# Reading a nanobody interface on a helix-turn-helix regulator

Target, a helix-turn-helix transcriptional regulator from Cystobacterineae: MATRKSPHTHGRSEVRTRKDLAPAIKRELKRLGRRLRELRTERGLSQEEAAEIMGIHPKSMPRLEGGSTNPTVATLVAAAVAFKVPLRDLFPDIEEEVPGK

Starting binder, a 119-residue nanobody: EVQLVESGGGLVQPGGSLRLSCAASGFTFSIFVMSWVRQAPGKGLEWIGRIGPTGSTDYNPSLKSLVTISRDNSKNTLYLQMNSLRAEDTATYYCARGVTPDLNGDGIWGQGTTVTVSS

This is the structural model for those sequences.
């Protein structure tokens, strides 16, 4: 049975999030947050200093690093430019953990 | 290869001044926080201060009246200006990448330059 078409979709840049993706999304946001913390701390930057060079609000940096916010592509580009890394370096390959480390 | 090379150490009389330099290579100096740390003979490491990419500084409170940290990002060079030197300022002075007051960092340090304050 055909379902009715949605007469209006909210914002063309927004896609409905499948509920079964929530755990994967949370996991990836945590991974991104850890990577951003690594890049920041490797450079010796405070969260406020990192936010300044990224051009974002200072409170956004702790939220990004904690994985509690879903950043836009613009925010990711700001991080890559600020830290002088290719965008792909925000998402490094996963390496197996060495037991006992 | 990442390198930090300090220079400008030597013998100086009490009350004198000295400027140390740290030449950085092998990384994007302009986006890193840089630090100075010293170690007097037979003593532990003492954090002097740090300077961020945009020039913001933070100093060990016990030393802040004696030192000024600056940087020239166009020359990949970090500086430590020391004034009113006393014998207790005799130490090896290290430039380091991103070292915090608790002496944590990424392990990138120079070999050090020695300052001796003596009559």
């Amino acid at each position: 049975m055909a379902t009715r078409k949605s007469p209006h979709t909210h914002g063309r840049s927004e896609v409905r999030t499948r509920k079964d993706l929530a755990p994967a999304i949370k996991r990836e946001l945590k991974r991104l947050g850890r990577r951003l913390r690594e890049l920041r701390t490797e450079r010796g930057l405070s969260q406020e200093e990192a936010a300044e060079i990224m051009g974002i609000h200072p409170k956004s940096m702790p939220r990004l690093e904690g994985g509690s916010t879903n950043p836009t592509v613009a925010t990711l580009v700001a991080a890559a430019v600020a830290f002088k890394v290719p965008l792909r370096d925000l998402f490094p390959d996963i390496e197996e953990e060495v037991p006992g480390k | 290869e990442v390198q930090l090379v300090e220079s400008g150490g030597g013998l100086v009389q009490p009350g004198g001044s000295l400027r140390l330099s740290c030449a950085a290579s092998g990384f994007t100096f302009s986006i890193f926080v840089m630090s100075w740390v010293r170690q007097a003979p037979g003593k532990g490491l003492e954090w002097i201060g740090r300077i961020g990419p945009t020039g913001s500084t933070d100093y060990n409170p016990s030393l802040k009246s004696l030192v000024t940290i600056s940087r020239d990002n166009s020359k990949n060079t970090l500086y430590l200006q020391m004034n009113s030197l006393r014998a207790e300022d005799t130490a090896t002075y290290y430039c380091a990448r991103g070292v915090t007051p608790d002496l944590n960092g990424d392990g990138i340090w120079g070999q050090g330059t020695t300052v001796t304050v003596s009559s």

The site centres on a short target loop, G44 to S46, between a helix ending in E42 and R43 and another carrying E49. Target F83 and K84 lie alongside. The starting binder meets this surface mainly through I31, F32 and V33 in CDR1 and R50 and P53 in CDR2. Numbering is sequential along each chain and follows no antibody scheme.

All structures here are computer models, and the binding effects are predicted from them, not measured. Each trial alters the working design, meaning the best variant so far, and is compared with it.

## The surface around target R43 and E49

Q: In trial 1, binder I31 in CDR1 rests against target R43, F83 and K84. How would binding shift with I31W?

A: It is predicted to weaken. The model finds no reliable placement for the variant. A plausible reading is that the space between target F83 and the aliphatic stems of R43 and K84 suits isoleucine better than a broad indole ring.

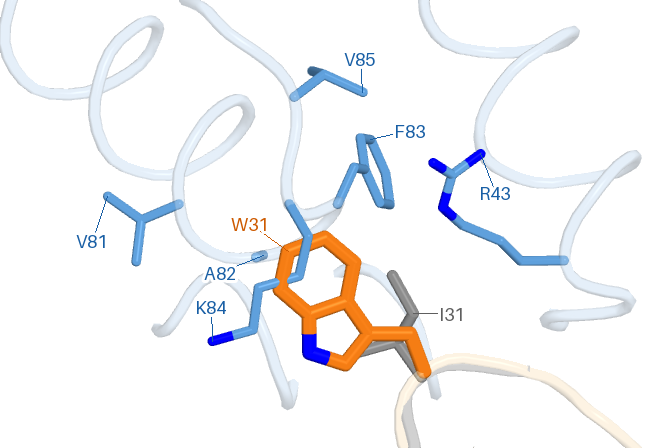
I31W is laid onto the earlier design's pose, with the old side chain gray, the new one orange, and target residues including R43, F83 and K84 blue. In every panel, a dashed line is a polar contact in that particular model; the text goes by what most predictions agree on, which may be fewer bonds.

Q: Trial 2 changes the same isoleucine, with the same three target partners. Does I31L bring about stronger binding than the working design has?

A: No, predicted binding weakens, and the pose is uncertain. Leucine matches isoleucine in size and is similarly hydrophobic, but it branches one carbon farther out. This suggests that shape matters here as well as greasiness.

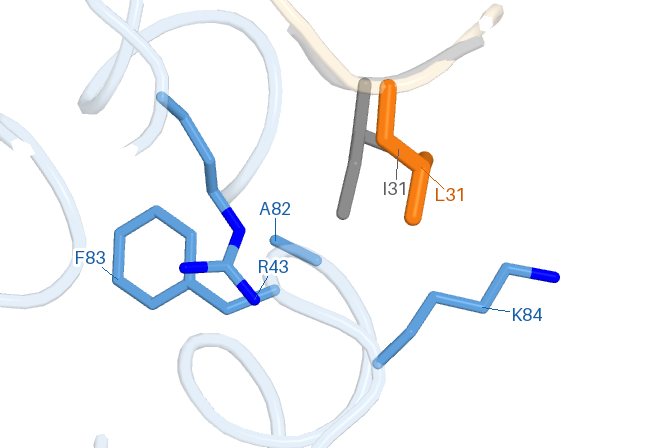
I31L is shown with target R43, A82, F83 and K84.

Q: Binder G98 in CDR3 has no lasting contact with the target. If the budget covers only variants that improve binding, does G98D in trial 3 qualify?

A: It does not; computed binding goes down. No dependable complex emerges, so contacts cannot explain the loss. An added carboxylate may be unwelcome near the acidic target E42.

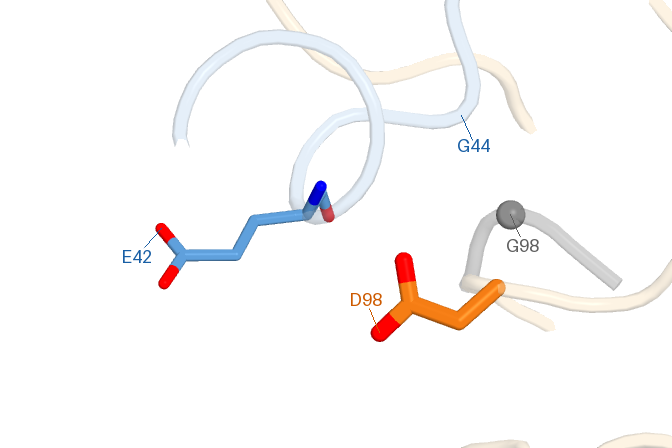
G98D is shown with target E42 and G44.

Q: Binder R50 in CDR2 forms a salt bridge with target E49. Should we expect R50Y, in trial 4, to boost binding?

A: No, a decline is expected. The variant cannot be placed with confidence. Tyrosine keeps a large side chain but has no positive charge to pair with the glutamate, which probably accounts for the loss.

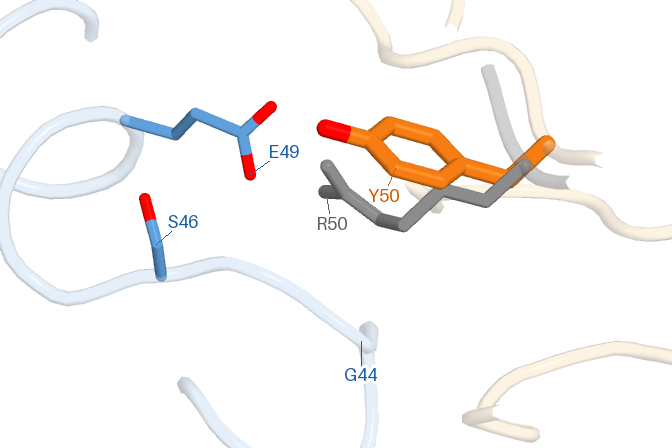
R50Y is shown with target G44, S46 and E49.

Q: Binder F32 in CDR1 lies against target E42 and R43. What is the likely effect of F32T in trial 5?

A: The prediction is a loss in binding, with no settled pose. A small, polar threonine presumably cannot cover the end of the target helix as a phenyl ring does.

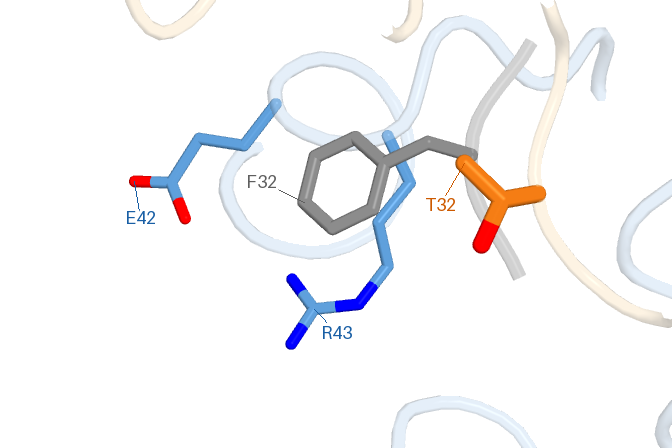
F32T is shown with target E42 and R43.

Q: Binder I31 touches target R43, F83 and K84, while binder V33 makes a backbone-to-backbone hydrogen bond with target R43 and nestles against G44 and L45. Is trial 6, I31V with V33D, likely to make the binder stickier?

A: No, it is predicted to be less sticky, and its position on the target is unclear. Valine trims a carbon from position 31, and aspartate brings a charge to a nonpolar contact near target E49. Either could hurt, and this trial cannot separate them.

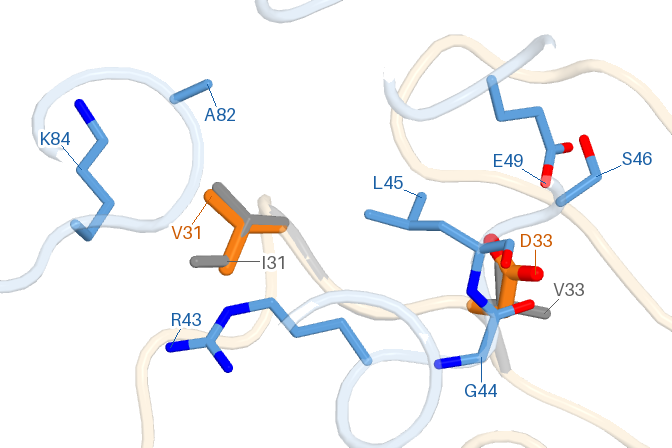
I31V and V33D are laid onto the earlier design's pose, near target R43, G44, L45, E49 and K84.

Q: Trial 7 returns to binder R50, the salt-bridge partner of target E49. How would binding shift with R50A?

A: It would weaken, according to the model, which offers no trustworthy pose. Small alanine and large tyrosine both fall short, pointing to the loss of arginine's charge and reach as the shared cause.

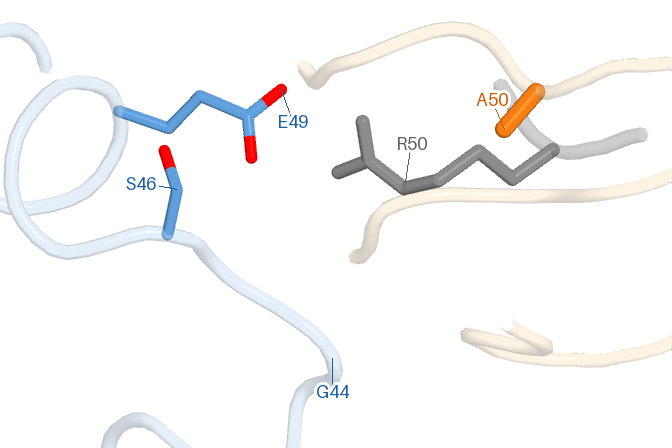
R50A is shown with target G44, S46 and E49.

Q: Binder F32 covers target E42 and R43, and binder S56 in CDR2 only grazes target E49. Does trial 8, F32S with S56V, bring about stronger binding?

A: No, computed binding weakens, and the complex is poorly defined. Losing the phenyl ring could be enough, given the F32T result, but a cost from S56V cannot be excluded.

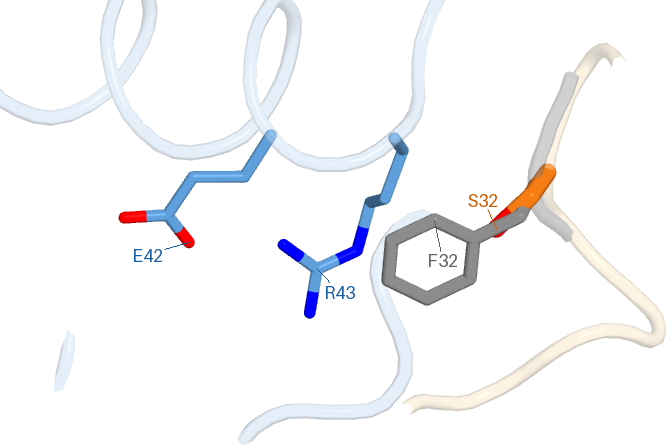
F32S is shown with target E42 and R43.

Q: Trial 9 combines I31K, at the contact with target R43, F83 and K84, and V33F, at the contact with target R43, G44 and L45. Does the pair earn a place in a budget reserved for improvements?

A: It does not; predicted binding goes down, with no convincing arrangement of the two proteins. Lysine would put a positive charge beside two basic target residues, and phenylalanine may crowd the loop. The blame cannot be assigned to one, and the starting sequence remains the working design.

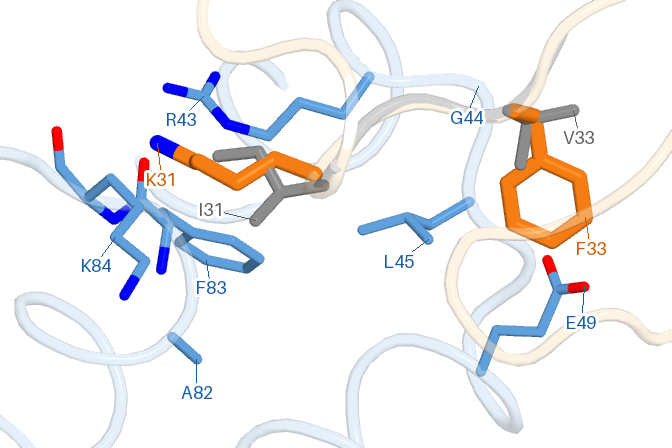
I31K and V33F are laid onto the earlier design's pose, near target R43, G44, L45, F83 and K84.

## The loop at target G44

Q: Trial 10 revisits binder G98 in CDR3, which makes no consistent target contact. Should we expect G98F to boost binding?

A: Yes, a boost is predicted, and G98F joins the working design. The new ring lies on target G44. Elsewhere, binder T54 now touches and hydrogen-bonds to target E52, while binder F32 loses its contact with target E42.

Having no side chain, target G44 leaves its backbone open to a flat ring. Covering it is a likely source of the gain, and something the aspartate of trial 3 would do poorly. The new CDR2 contacts may also contribute.

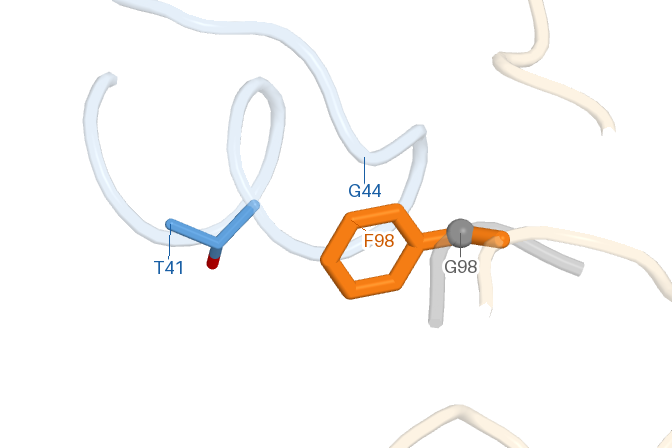
G98F is shown with target T41 and G44.

Q: Binder V33 hydrogen-bonds through its backbone to target R43 and fits against G44 and L45. What is the likely effect of V33M in trial 11?

A: A large loss in binding is predicted, and no firm pose remains. Methionine is still hydrophobic, but longer and more flexible. The inference is that the two backbones approach so closely here that a compact side chain fits best.

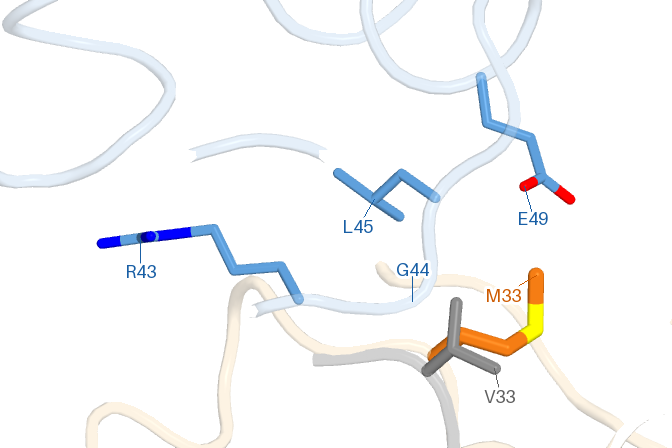
V33M is shown with target R43, G44, L45 and E49.

Q: In the working design, binder R50 pairs with target E49 and also hydrogen-bonds to the backbone of target G44. Is R50K, in trial 12, likely to make the binder stickier?

A: No, it is modelled as less sticky. Binder K50 holds no stable contact with the target, although binder F32 regains target E42. Charge alone seems insufficient. Arginine's longer reach and forked guanidinium group can serve two partners, which lysine, tyrosine and alanine apparently cannot match.

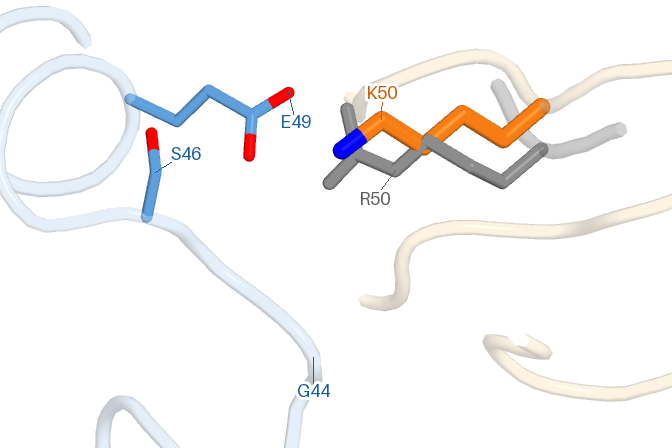
R50K is shown with target G44, S46 and E49.

## Across the site, from target E52 to K84

Q: Binder T54 in CDR2 touches target E52 and hydrogen-bonds to it. How would binding shift with T54K in trial 13?

A: It is predicted to strengthen, so T54K is carried forward with G98F. Binder K54 lies along target E52 and I53, and binder S56 gains a hydrogen bond to target E49. Lysine's long aliphatic stem probably helps by covering more of this helix. Its charge may suit the acidic surroundings too, though no salt bridge appears for it in this model.

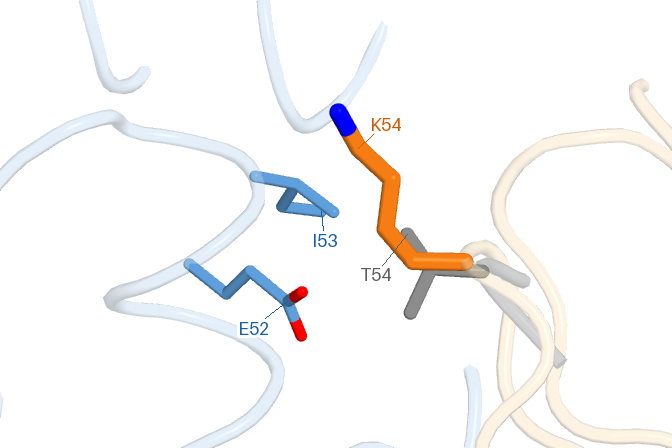
T54K is shown with target E52 and I53.

Q: Binder I31 still sits among target R43, F83 and K84. Does I31Y, in trial 14, bring about stronger binding than the working design has?

A: No, predicted binding weakens sharply, and the model cannot settle on a placement. Tyrosine echoes tryptophan, suggesting that large rings fit this spot poorly even with added contacts elsewhere.

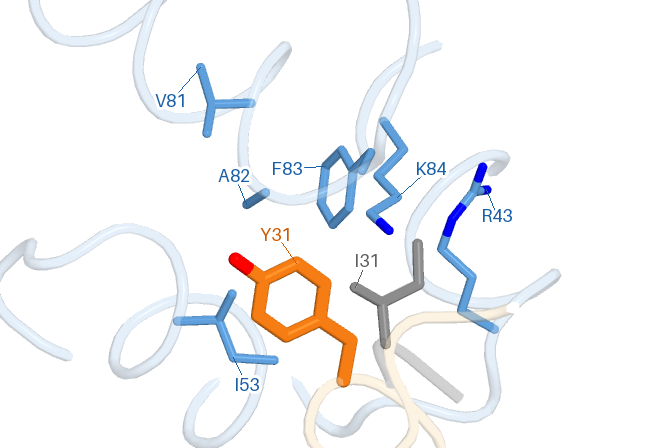
I31Y is shown with target residues including R43, I53, F83 and K84.

Q: Binder V33 supplies the backbone hydrogen bond to target R43 and leans on G44 and L45. With funds for improvements only, does V33T in trial 15 qualify?

A: It does not; computed binding falls a long way. Binder T33 keeps the bond to target R43 and the contact with G44, and even adds a hydrogen bond to the G44 backbone, but it no longer rests on L45. Binder F32 regains target E42, while binder T28 loses target K84.

Threonine has nearly valine's shape, with a hydroxyl in place of one methyl. The new hydrogen bond probably fails to repay the lost hydrophobic contact and the cost of stripping water from that hydroxyl.

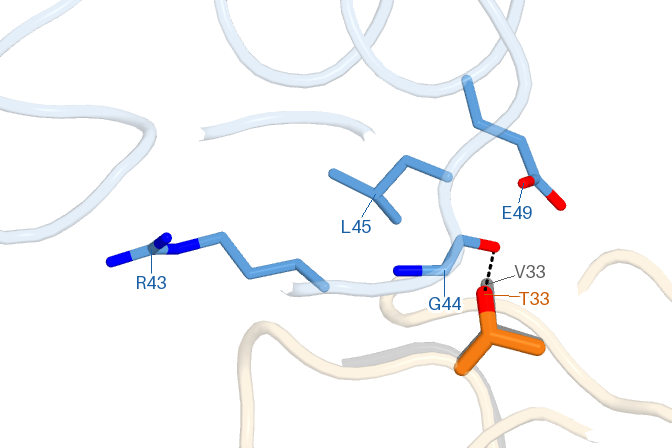
V33T is shown with target R43, G44, L45 and E49.

Q: In CDR1, binder T28 rests on target K84, and binder S30 has no regular target partner. Should we expect trial 16, T28A with S30D, to boost binding?

A: Yes, a boost is expected, and both substitutions enter the working design. Binder D30 forms a salt bridge with target K84, which A28 only brushes. Trading a packing contact for a charge pair is a plausible explanation, but neither substitution is tested alone, so the credit belongs to the pair.

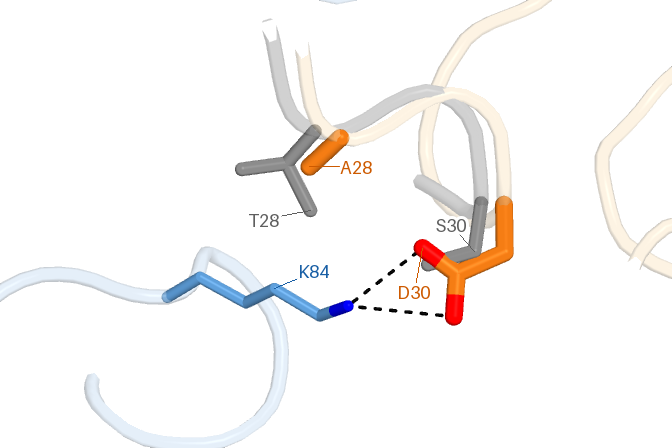
T28A and S30D are shown with target K84.

## The face formed by target L45 and E49

Q: Binder V33 meets target R43, G44 and L45, and binder S56 hydrogen-bonds to target E49. What is the likely effect of V33T with S56T in trial 17?

A: The model predicts a loss. Binder T33 again hydrogen-bonds to the backbones of target R43 and G44 while giving up L45, and binder T56 only skims target E49. Both changes could cost something. The drop is milder than in trial 15, but the working design differs, so this does not show that S56T helps.

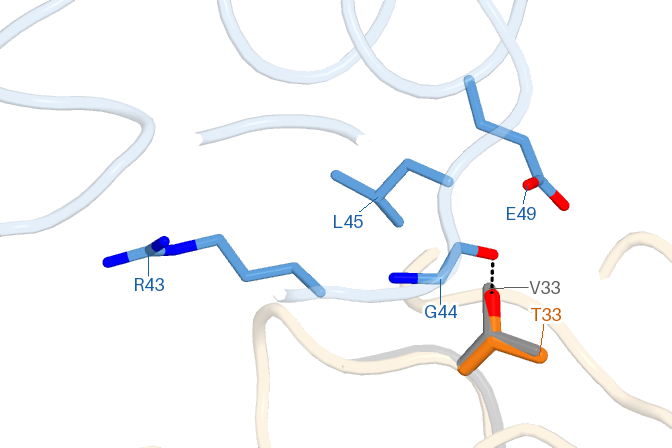
V33T is shown beside target R43, G44, L45 and E49.

Q: Binder P53 in CDR2 sits against target L45. Is P53Y, in trial 18, likely to make the binder stickier?

A: No, it is predicted to be far less sticky. Binder Y53 touches target L45, E49 and I53 and hydrogen-bonds to E52. Binder K54 swaps its packing on target E52 for a salt bridge, and binder A28 and F32 pick up target K84 and E42, respectively.

However, binder V33 loses target L45, and binder R50 loses its salt bridge to target E49. The ring seems to gain its contacts by displacing more valuable ones, and removing proline may also loosen CDR2.

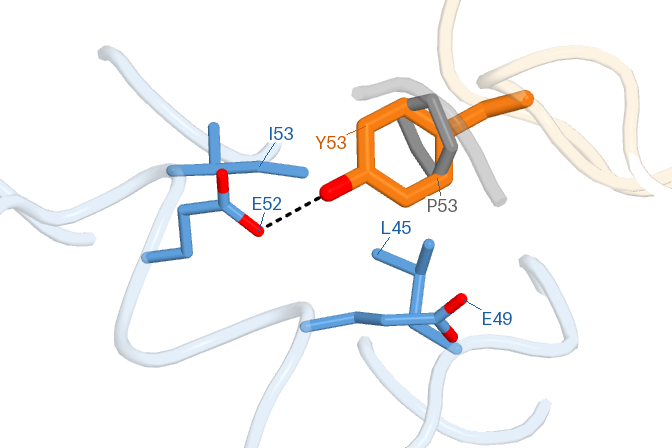
P53Y is shown with target L45, E49, E52 and I53.

Q: Binder G52 in CDR2 makes only glancing contact with target E49. How would binding shift with G52Y in trial 19?

A: It is predicted to weaken greatly, and no credible pose is available to show why. There may be no room for a ring so close to the target helix, or CDR2 may need glycine's backbone freedom.

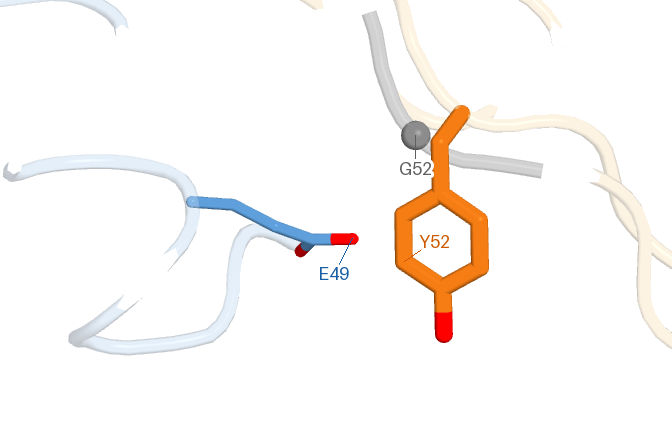
G52Y is shown with target E49.

## The whole interface

The best design of the series carries T28A, S30D, T54K and G98F. It ranks far above the start in predicted binding, and its interface is modelled with confidence.

Final sequence: EVQLVESGGGLVQPGGSLRLSCAASGFAFDIFVMSWVRQAPGKGLEWIGRIGPKGSTDYNPSLKSLVTISRDNSKNTLYLQMNSLRAEDTATYYCARFVTPDLNGDGIWGQGTTVTVSS

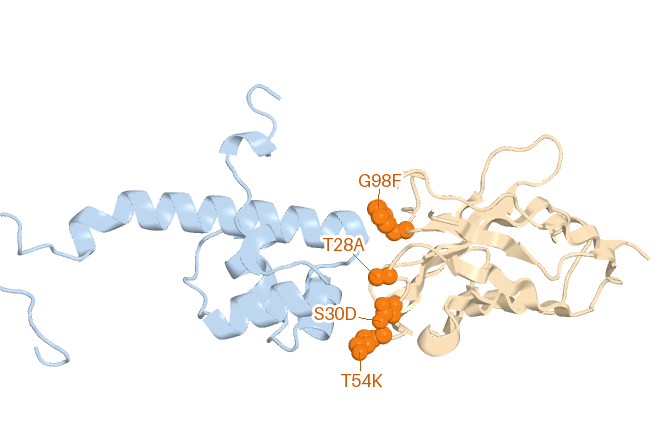
The final complex has the target in pale blue and the binder in pale orange, with side chains that differ from the start as orange spheres.

## What this target wants from a binder

At the centre, the predictions favor closely fitted nonpolar side chains. Binder I31 sits among target R43, F83 and K84, and binder F32 lays its ring on R43. Binder V33 bonds to the backbone of target R43 and touches G44 and L45, with binder P53 also on L45. Beside them, arginine is the preferred residue at binder position 50, paired with target E49.

Around that core, they favor phenylalanine at binder position 98, which in the final model covers target E42, R43 and G44. They also favor a long lysine at 54, along target E52 and I53, and aspartate at 30 together with alanine at 28, giving a salt bridge to target K84. Binder S56 adds a hydrogen bond to target E49, though its value is never isolated.

The predictions argue against large rings or altered branching at binder position 31, small polar residues at 32, longer or polar ones at 33, tyrosine at 52 or 53, and aspartate at 98. Even the conservative I31L, V33T and R50K lower predicted binding. The favored designs add contacts at the rim while keeping the packing on target L45 and the salt bridge to target E49 intact.